# Antibody mutations along the helices of prefoldin subunit beta

K80 of prefoldin subunit beta presented a positive charge at one edge of a largely helical binding site, where a glutamate from the antibody light chain met it. Beyond this target lysine lay a surface of glutamines and basic residues, interspersed with leucine, isoleucine and valine.

The target sequence: MNIDDLPPQVQNQLQQFQQFQQQLQIVAQQRQQIERQLQDTDNALKELEKTEKDTPVFKNVGSILIKKDGSAVKKELEDKKERLEVRQKTMEKQENSLKEKVQELQSSLQQALSGGGAGAGAGGPQAG

The starting antibody Fv: VH: EVTLKESGPALVKPTQTLTLTCTFSGFPFILYYMEMGWIRQPPGKALEWLANIDFNDNKFYNPSLKNRLTISKDTSKNQVVLTMTNMDPVDTATYYCARFFPFGEDVWGQGTMVTVSS VL: DIQMTQSPSSLSASVGDRVTITCLASEDVLKNVAWYQQKPGKAPKLLIYAASNLASGVPSRFSGSGSGTDYTLTISSLQPEDFATYYCQQRLYPPYTFGGGTKVEIK

This is the structural model for those sequences.
Amino acid sequence: MNIDDLPPQVQNQLQQFQQFQQQLQIVAQQRQQIERQLQDTDNALKELEKTEKDTPVFKNVGSILIKKDGSAVKKELEDKKERLEVRQKTMEKQENSLKEKVQELQSSLQQALSGGGAGAGAGGPQAG
Amino acid sequence: EVTLKESGPALVKPTQTLTLTCTFSGFPFILYYMEMGWIRQPPGKALEWLANIDFNDNKFYNPSLKNRLTISKDTSKNQVVLTMTNMDPVDTATYYCARFFPFGEDVWGQGTMVTVSS
Amino acid sequence: DIQMTQSPSSLSASVGDRVTITCLASEDVLKNVAWYQQKPGKAPKLLIYAASNLASGVPSRFSGSGSGTDYTLTISSLQPEDFATYYCQQRLYPPYTFGGGTKVEIK
Repeated sequence: MNIDDLPPQVQNQLQQFQQFQQQLQIVAQQRQQIERQLQDTDNALKELEKTEKDTPVFKNVGSILIKKDGSAVKKELEDKKERLEVRQKTMEKQENSLKEKVQELQSSLQQALSGGGAGAGAGGPQAG
Repeated sequence: EVTLKESGPALVKPTQTLTLTCTFSGFPFILYYMEMGWIRQPPGKALEWLANIDFNDNKFYNPSLKNRLTISKDTSKNQVVLTMTNMDPVDTATYYCARFFPFGEDVWGQGTMVTVSS
Repeated sequence: DIQMTQSPSSLSASVGDRVTITCLASEDVLKNVAWYQQKPGKAPKLLIYAASNLASGVPSRFSGSGSGTDYTLTISSLQPEDFATYYCQQRLYPPYTFGGGTKVEIK
């Protein structure tokens, strides 16, 4: 369907719907990646708890491994986990807000388009 | 149309406290996925992030400046305020406010030049 | 804190050249990278968000790529209005650090 053939009000809603769908995909992907990173960080912390305090720990820094104090690495991982948890909470709220907006626009567009095309924009916005 | 405008003193003496206000329009203050922030740029130098405040009122500060910075928002006035204590001539810079989205709808103010000298 | 190391610090190029600017993060930033253009006396303008997404109104000759720690801004055919300073920024978690900038000058 060519967007230029729709009433202007429906054109704006369709563009917003497409924009919010793209944004939702980006946030969902980033949220999933952050959740994976949190799991990896948690697993590393659990492995550190299984080791003795003076056990050598090595951090991968690019192509080399650097020997690190286990308690310093633990603190680094705990700080990283806390920062990622804040980001995860923010992204969950952003994702939920976008889901609600996409659902709202989808309902308005379905009403507008089922009204026979010519008055679709006028029909759709009346619900909102 | 979304706009941001920084306001505050152009000249500050060393040791004084700088207060900058960002007044914004064209969007409701309670956009659930935006952050507002402050960035500075000394003349001829790189951008330096100072502070952000998110829609949940979580506040984040540049660690090298954290004891000097306070960020707040005033929803009734559509304002975000940055306070920076104990100003020094090295803090001379253009100060920007910005609205950040994760999705490429960032908006920056034009910036306000703040000079710190006796 | 996540460090963003941007290179080169400056470059000279001619109109029509392909320009590549890199930004290295000190840890995986999960594609939470923004790229900005700044002209003298002006505020930065967003070009790329989330590593590879073109911001609204930005010409298609700009593109971003990368993952993990390595990110790139590319200008496929440099235009006269593209002579500016470019910055990367990580947006994964605070502090939201900027790269040191890359000045693109006329050759």

Every structure and outcome here was computed from models of the antibody with its target, and none was measured. Numbering is sequential along each chain, with antibody residues marked heavy or light. In each round, a script mutated the best design so far, and the variant was compared with that design.

## Round 1: heavy F55T

Heavy F55T ranked about the same as the starting design, which stayed in place. In CDR-H2, the phenylalanine had rested against target K93 and Q94, whereas the smaller threonine made no consistent contact. Aromatic rings can cover the carbon stems of such polar residues, but this contact apparently contributed little.

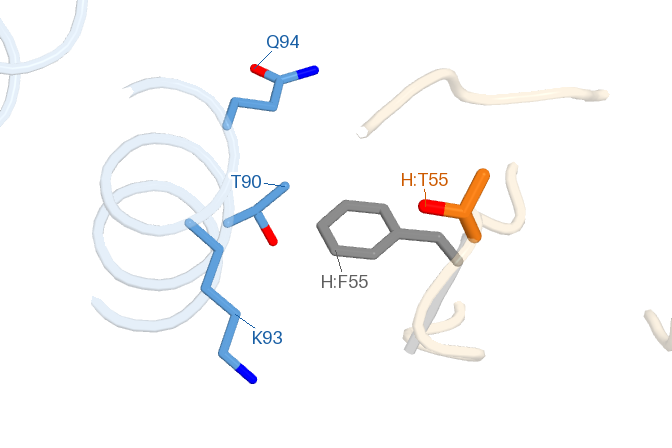
Heavy F55T near target T90, K93 and Q94, with the old side chain in gray, the new one in orange and target residues in blue. Only one of the repeated predictions is pictured each time, with dashes for its possible hydrogen bonds; the text goes by what most predictions agree on, which may be fewer bonds.

## Round 2: heavy Y32R

Heavy Y32R was expected to hurt binding and was dropped. The CDR-H1 tyrosine had lain against target S97, and the arginine variant could not be placed reliably. A flexible cation may have been a poor substitute for a ring beside a helix already carrying target K93 and K101.

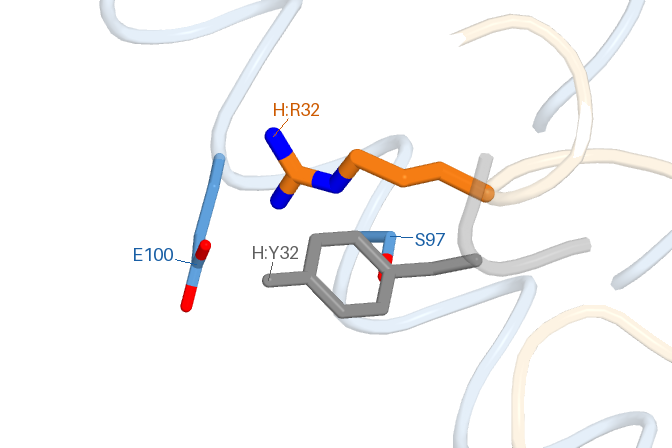
Heavy Y32R beside target S97 and E100.

## Round 3: heavy E105D

The ranking was essentially unchanged by heavy E105D, so it was not kept. This CDR-H3 glutamate had only grazed target Q23, and aspartate, one carbon shorter, found no lasting partner. Heavy N56 also lost its packing against target K93, which suggested that neither contact mattered much.

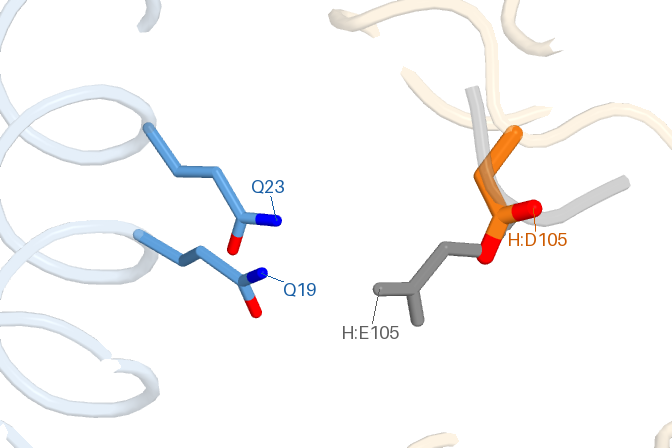
Heavy E105D with target Q19 and Q23.

## Round 4: heavy D54T

With heavy D54T, the antibody was expected to be a weaker binder, and the mutation was discarded. The aspartate in CDR-H2 had made only marginal contact with target T90, yet the variant had no dependable pose. So little contact did not explain the loss; perhaps the branched, neutral threonine disturbed the loop itself.

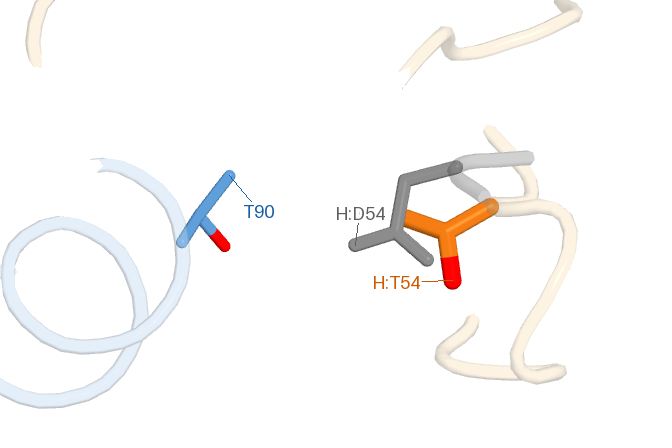
Heavy D54T next to target T90.

## Round 5: light R91Q

Light R91Q was computed to be roughly neutral and was not carried forward. Arginine and glutamine at this CDR-L3 position both just brushed target R87, while elsewhere the hydrogen bond from heavy N56 to target K93 disappeared. Removing a positive charge near a target arginine brought no evident net benefit.

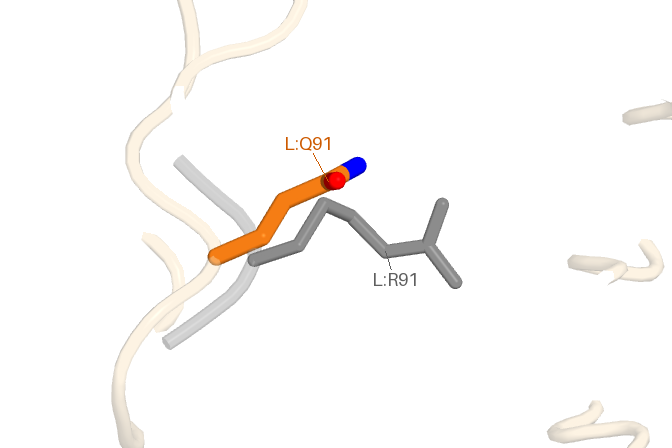
Light R91Q, with no target residue close enough to be drawn.

## Round 6: light E27Y

Light E27Y ranked worse than the starting design and was set aside. This was the CDR-L1 glutamate that formed the salt bridge with target K80. Tyrosine can hydrogen bond but offers no negative charge, so the missing ion pair was a likely cause, although the variant's pose was too uncertain to show new contacts.

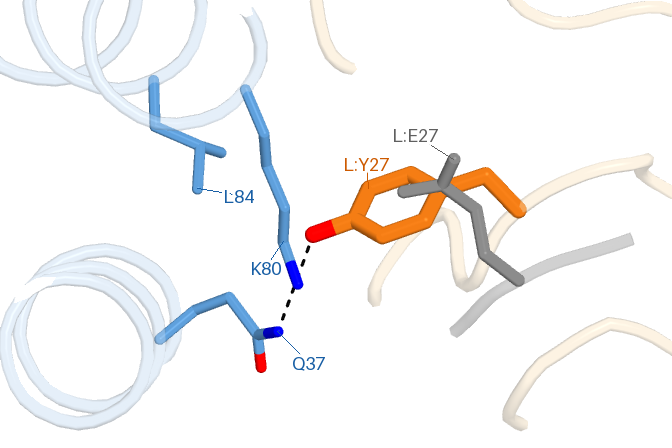
Light E27Y among target Q37, K80 and L84.

## Round 7: heavy Y32R + light L92D

The combination heavy Y32R + light L92D was computed to be unfavorable, and neither mutation was retained. Light L92 in CDR-L3 had nestled against target I34 and L84, with a backbone hydrogen bond to target R87. No trustworthy pose emerged for the variant, but burying aspartate in that hydrophobic patch would plausibly be costly. Because heavy Y32R, which removed the ring on target S97, had already ranked worse alone, the effect of light L92D could not be separated.

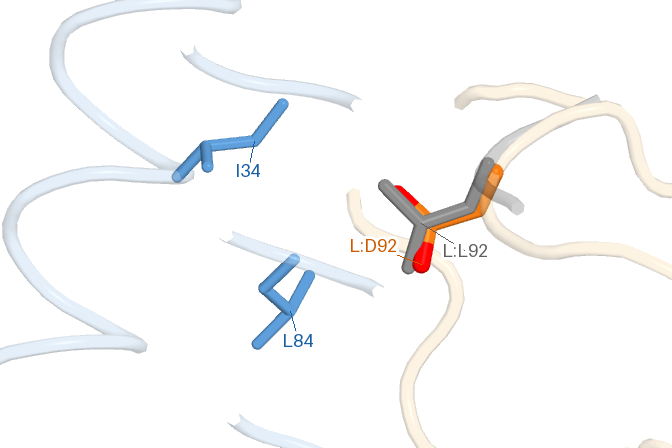
Light L92D near target I34 and L84, with the variant laid onto the earlier design's pose.

## Round 8: heavy Y33G

Heavy Y33G made little difference to the ranking, and the starting design remained the best so far. The CDR-H1 tyrosine had met target Q94 through both packing and a backbone hydrogen bond, while glycine hardly reached it. The contacts did not explain why losing a whole ring was tolerated.

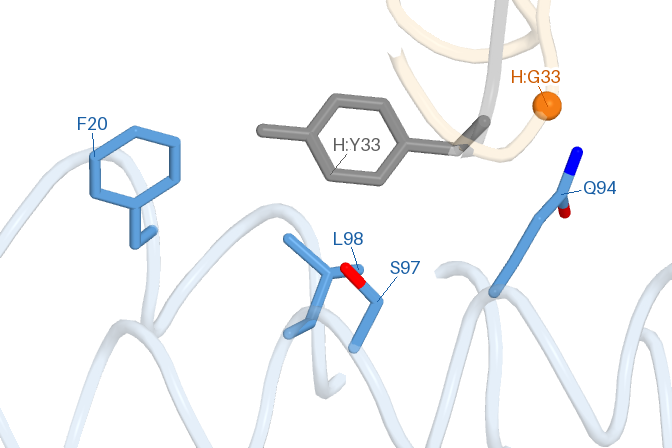
Heavy Y33G with target F20, Q94, S97 and L98.

## Round 9: light N32L

Light N32L was expected to help, and the variant became the best design so far. Asparagine in CDR-L1 had hydrogen bonded to target Q30; leucine packed against that glutamine instead, and heavy P102 gained contact with target V27.

An interface hydrogen bond must compete with the bonds both partners could make to water. Exchanging it for nonpolar contact from a similarly sized side chain may therefore have been a good trade, and may have helped CDR-H3 settle on the same helix.

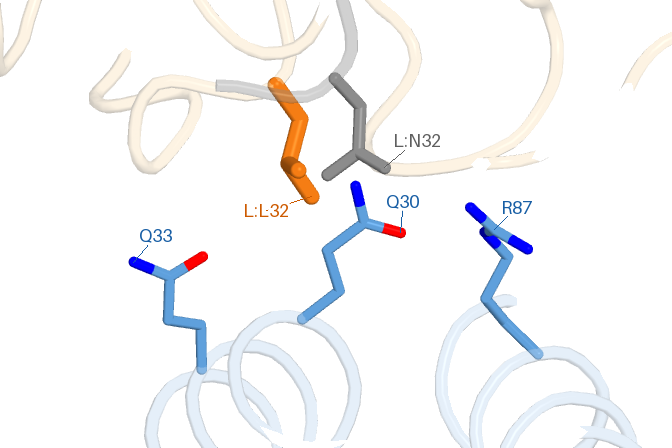
Light N32L beside target Q30, Q33 and R87.

## Round 10: heavy P102Y

Added to the light N32L design, heavy P102Y ranked worse and was dropped. The CDR-H3 proline had touched target V27 and made a backbone hydrogen bond to target Q30. Tyrosine instead reached target Q30, R87, M91 and Q94, while heavy N56 lost its packing on target K93. Wider contact was not enough, possibly because proline's rigid ring had held the loop in a useful shape.

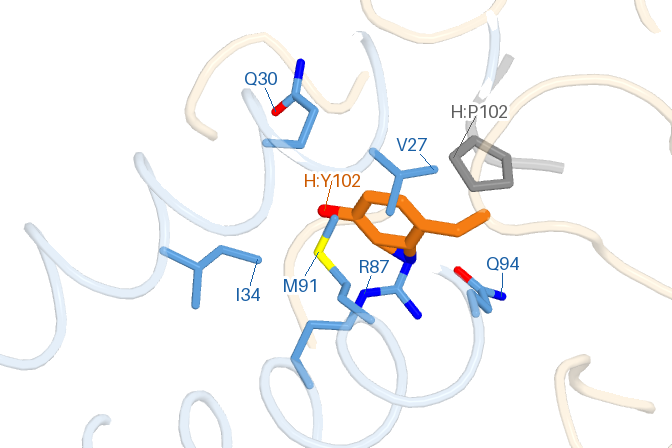
Heavy P102Y among target V27, Q30, I34, R87, M91 and Q94.

## Round 11: heavy Y33S

Heavy Y33S was expected to give a weaker binder and was not kept. In the model of the best design so far, this tyrosine now lay against target F20 and L98; serine only skimmed target V27, Q94 and L98. Heavy Y32 picked up contact with target K101, without making up the difference.

Ring loss alone could not be the explanation, since glycine had been tolerated in round 8. The ring may have mattered more in its hydrophobic setting after light N32L, or serine may have suited the loop less well than glycine.

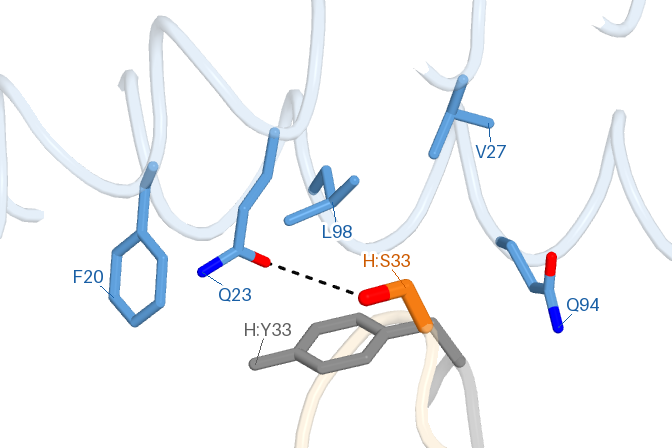
Heavy Y33S near target F20, Q23, V27, Q94 and L98.

## Round 12: heavy F103Y + light Y93R

Heavy F103Y + light Y93R ranked far worse, and both were discarded. Heavy F103 in CDR-H3 had covered target Q23 and V27, and light Y93 in CDR-L3 had lain across target K80, R83 and L84. The variant could not be positioned with confidence. One mutation added a hydroxyl near a nonpolar contact and the other put a positive charge beside two more, so either or both could have been responsible.

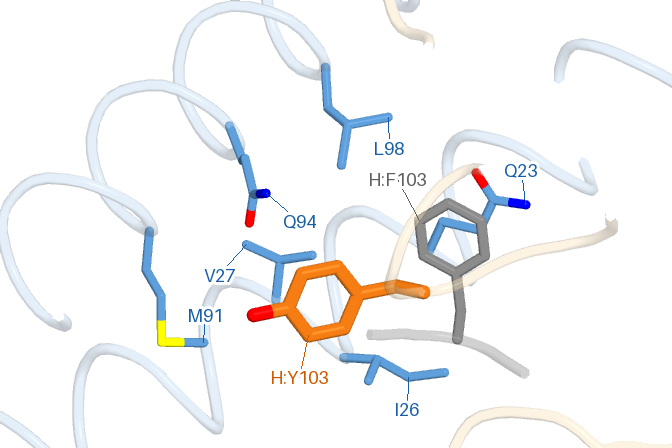
Heavy F103Y with target Q23, I26, V27, M91, Q94 and L98.

## Round 13: light E27K

Light E27K was computed to be strongly unfavorable, leaving light N32L as the only retained mutation. The salt bridge partner of target K80 became a lysine itself, and no reliable pose was found. Together with round 6, this pointed to a need for negative charge here: tyrosine removed the attraction, and lysine probably added repulsion.

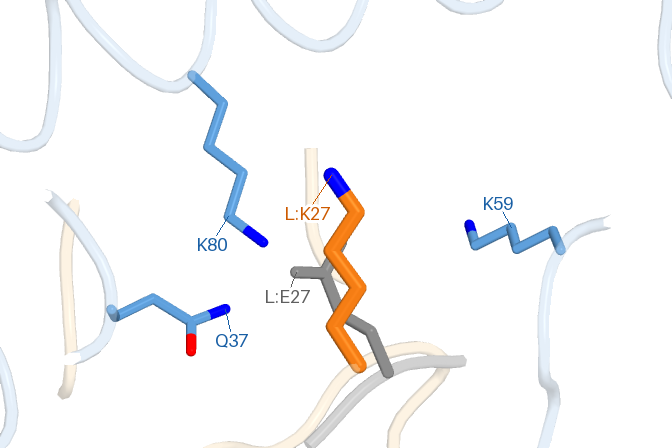
Light E27K near target Q37, K59 and K80, with the variant laid onto the earlier design's pose.

## Round 14: light L30I

The light L30I variant was expected to be a stronger binder, and this mutation joined light N32L. Leucine in CDR-L1 had contacted only target Q33, whereas isoleucine reached target Q33, I34 and Q37. Nearby light L32 also gained contact with target I34. Isoleucine has the same atoms as leucine but branches closer to the backbone, a shape that seemed to fit this turn of the helix more closely.

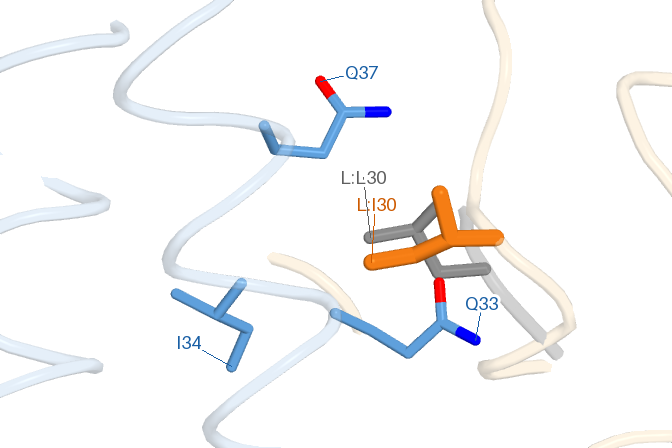
Light L30I against target Q33, I34 and Q37.

## Round 15: heavy F103I

Heavy F103I was expected to hurt and was left out. Both side chains packed against target Q23, I26 and V27, but neighboring heavy P102 lost its backbone hydrogen bond to target Q30, while heavy Y32 gained contact with target S97. Replacing a flat ring with a branched chain may have shifted CDR-H3, so hydrophobicity alone did not appear sufficient here.

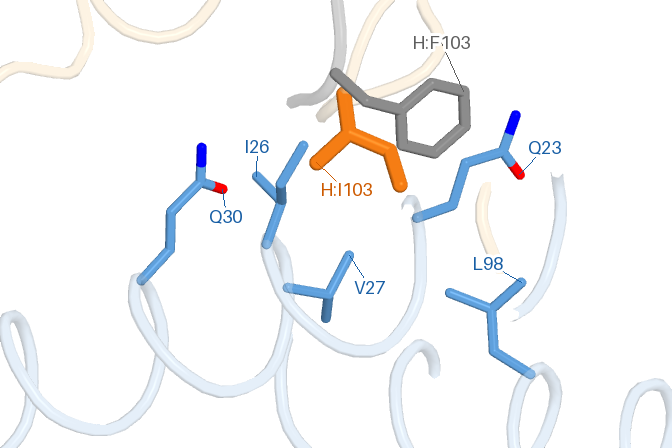
Heavy F103I among target Q23, I26, V27, Q30 and L98.

## Round 16: heavy Y33F + light Y49F

Heavy Y33F + light Y49F ranked better, and both mutations were kept. Heavy Y33, in the preceding model, had packed against target Q94 and made a backbone hydrogen bond to it. Phenylalanine contacted target Q94 and L98, and heavy Y32 now made a backbone hydrogen bond to that glutamine. In the framework, light Y49 had by then only grazed target I26, whereas light F49 rested against it.

The price was the hydrogen bond from heavy D54 to target T90, along with the packing of heavy N56 on target K93 and heavy F103 on target V27. Each mutation removed a hydroxyl while preserving a ring, which may have eased burial against nonpolar residues. Neither was tried alone, so the credit belonged to the pair.

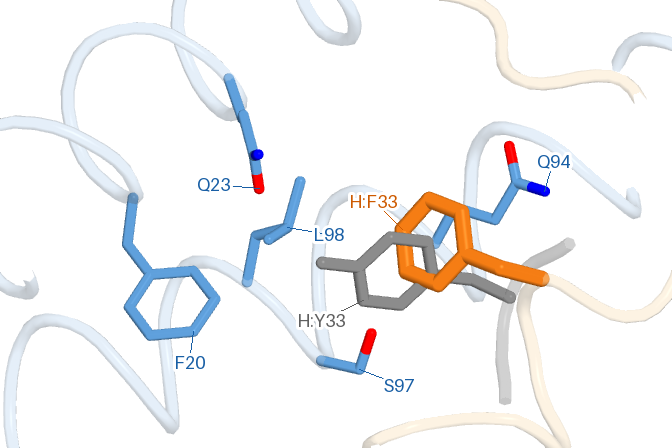
Heavy Y33F with target F20, Q23, Q94, S97 and L98.

## The final design

The best design overall carried heavy Y33F + light L30I + light N32L + light Y49F. It ranked far better than the start, and its predicted interface was moderately confident.

Its sequence: VH: EVTLKESGPALVKPTQTLTLTCTFSGFPFILYFMEMGWIRQPPGKALEWLANIDFNDNKFYNPSLKNRLTISKDTSKNQVVLTMTNMDPVDTATYYCARFFPFGEDVWGQGTMVTVSS VL: DIQMTQSPSSLSASVGDRVTITCLASEDVIKLVAWYQQKPGKAPKLLIFAASNLASGVPSRFSGSGSGTDYTLTISSLQPEDFATYYCQQRLYPPYTFGGGTKVEIK

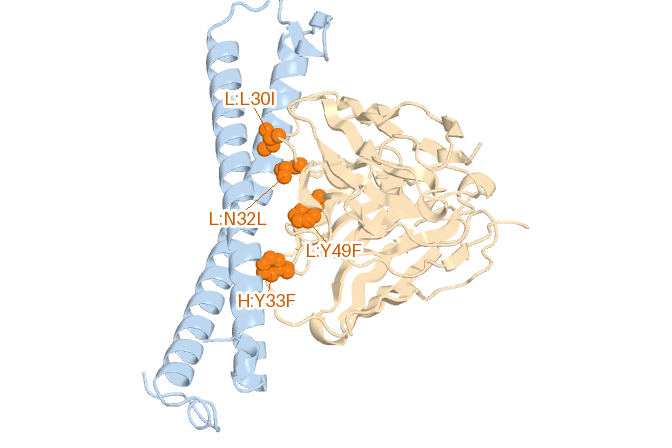
The whole final complex, with the target in pale blue, the antibody in pale orange and the side chains that differ from the start as orange spheres.

## What this target wants from a binder

Along the target helix from Q23 to Q37, the predictions favored nonpolar side chains of particular shapes: isoleucine at light 30, leucine at light 32, proline at heavy 102 and phenylalanine at heavy 103. Phenylalanines at light 49 and heavy 33 were favored as a pair, the first facing target I26 and the second target Q94 and L98.

On the basic stretch, the clearest preference was for a negative charge at light 27, opposite target K80. The final model also paired light D1 with target R83, placed light L92 and Y93 against target L84, and laid heavy Y32 across target K93, Q94 and S97. Of those four antibody positions, only heavy 32 was tested alone, and there tyrosine was preferred to arginine.

The predictions argued against adding positive charge opposite this basic stretch, replacing the CDR-H3 proline or phenylalanine with the differently shaped residues tried, and using serine at heavy 33 or threonine at heavy 54. Heavy 55, heavy 105 and light 91 each tolerated the one substitution tested. Overall, the models favored keeping the salt bridge to target K80 while fitting nonpolar side chains closely against the helices.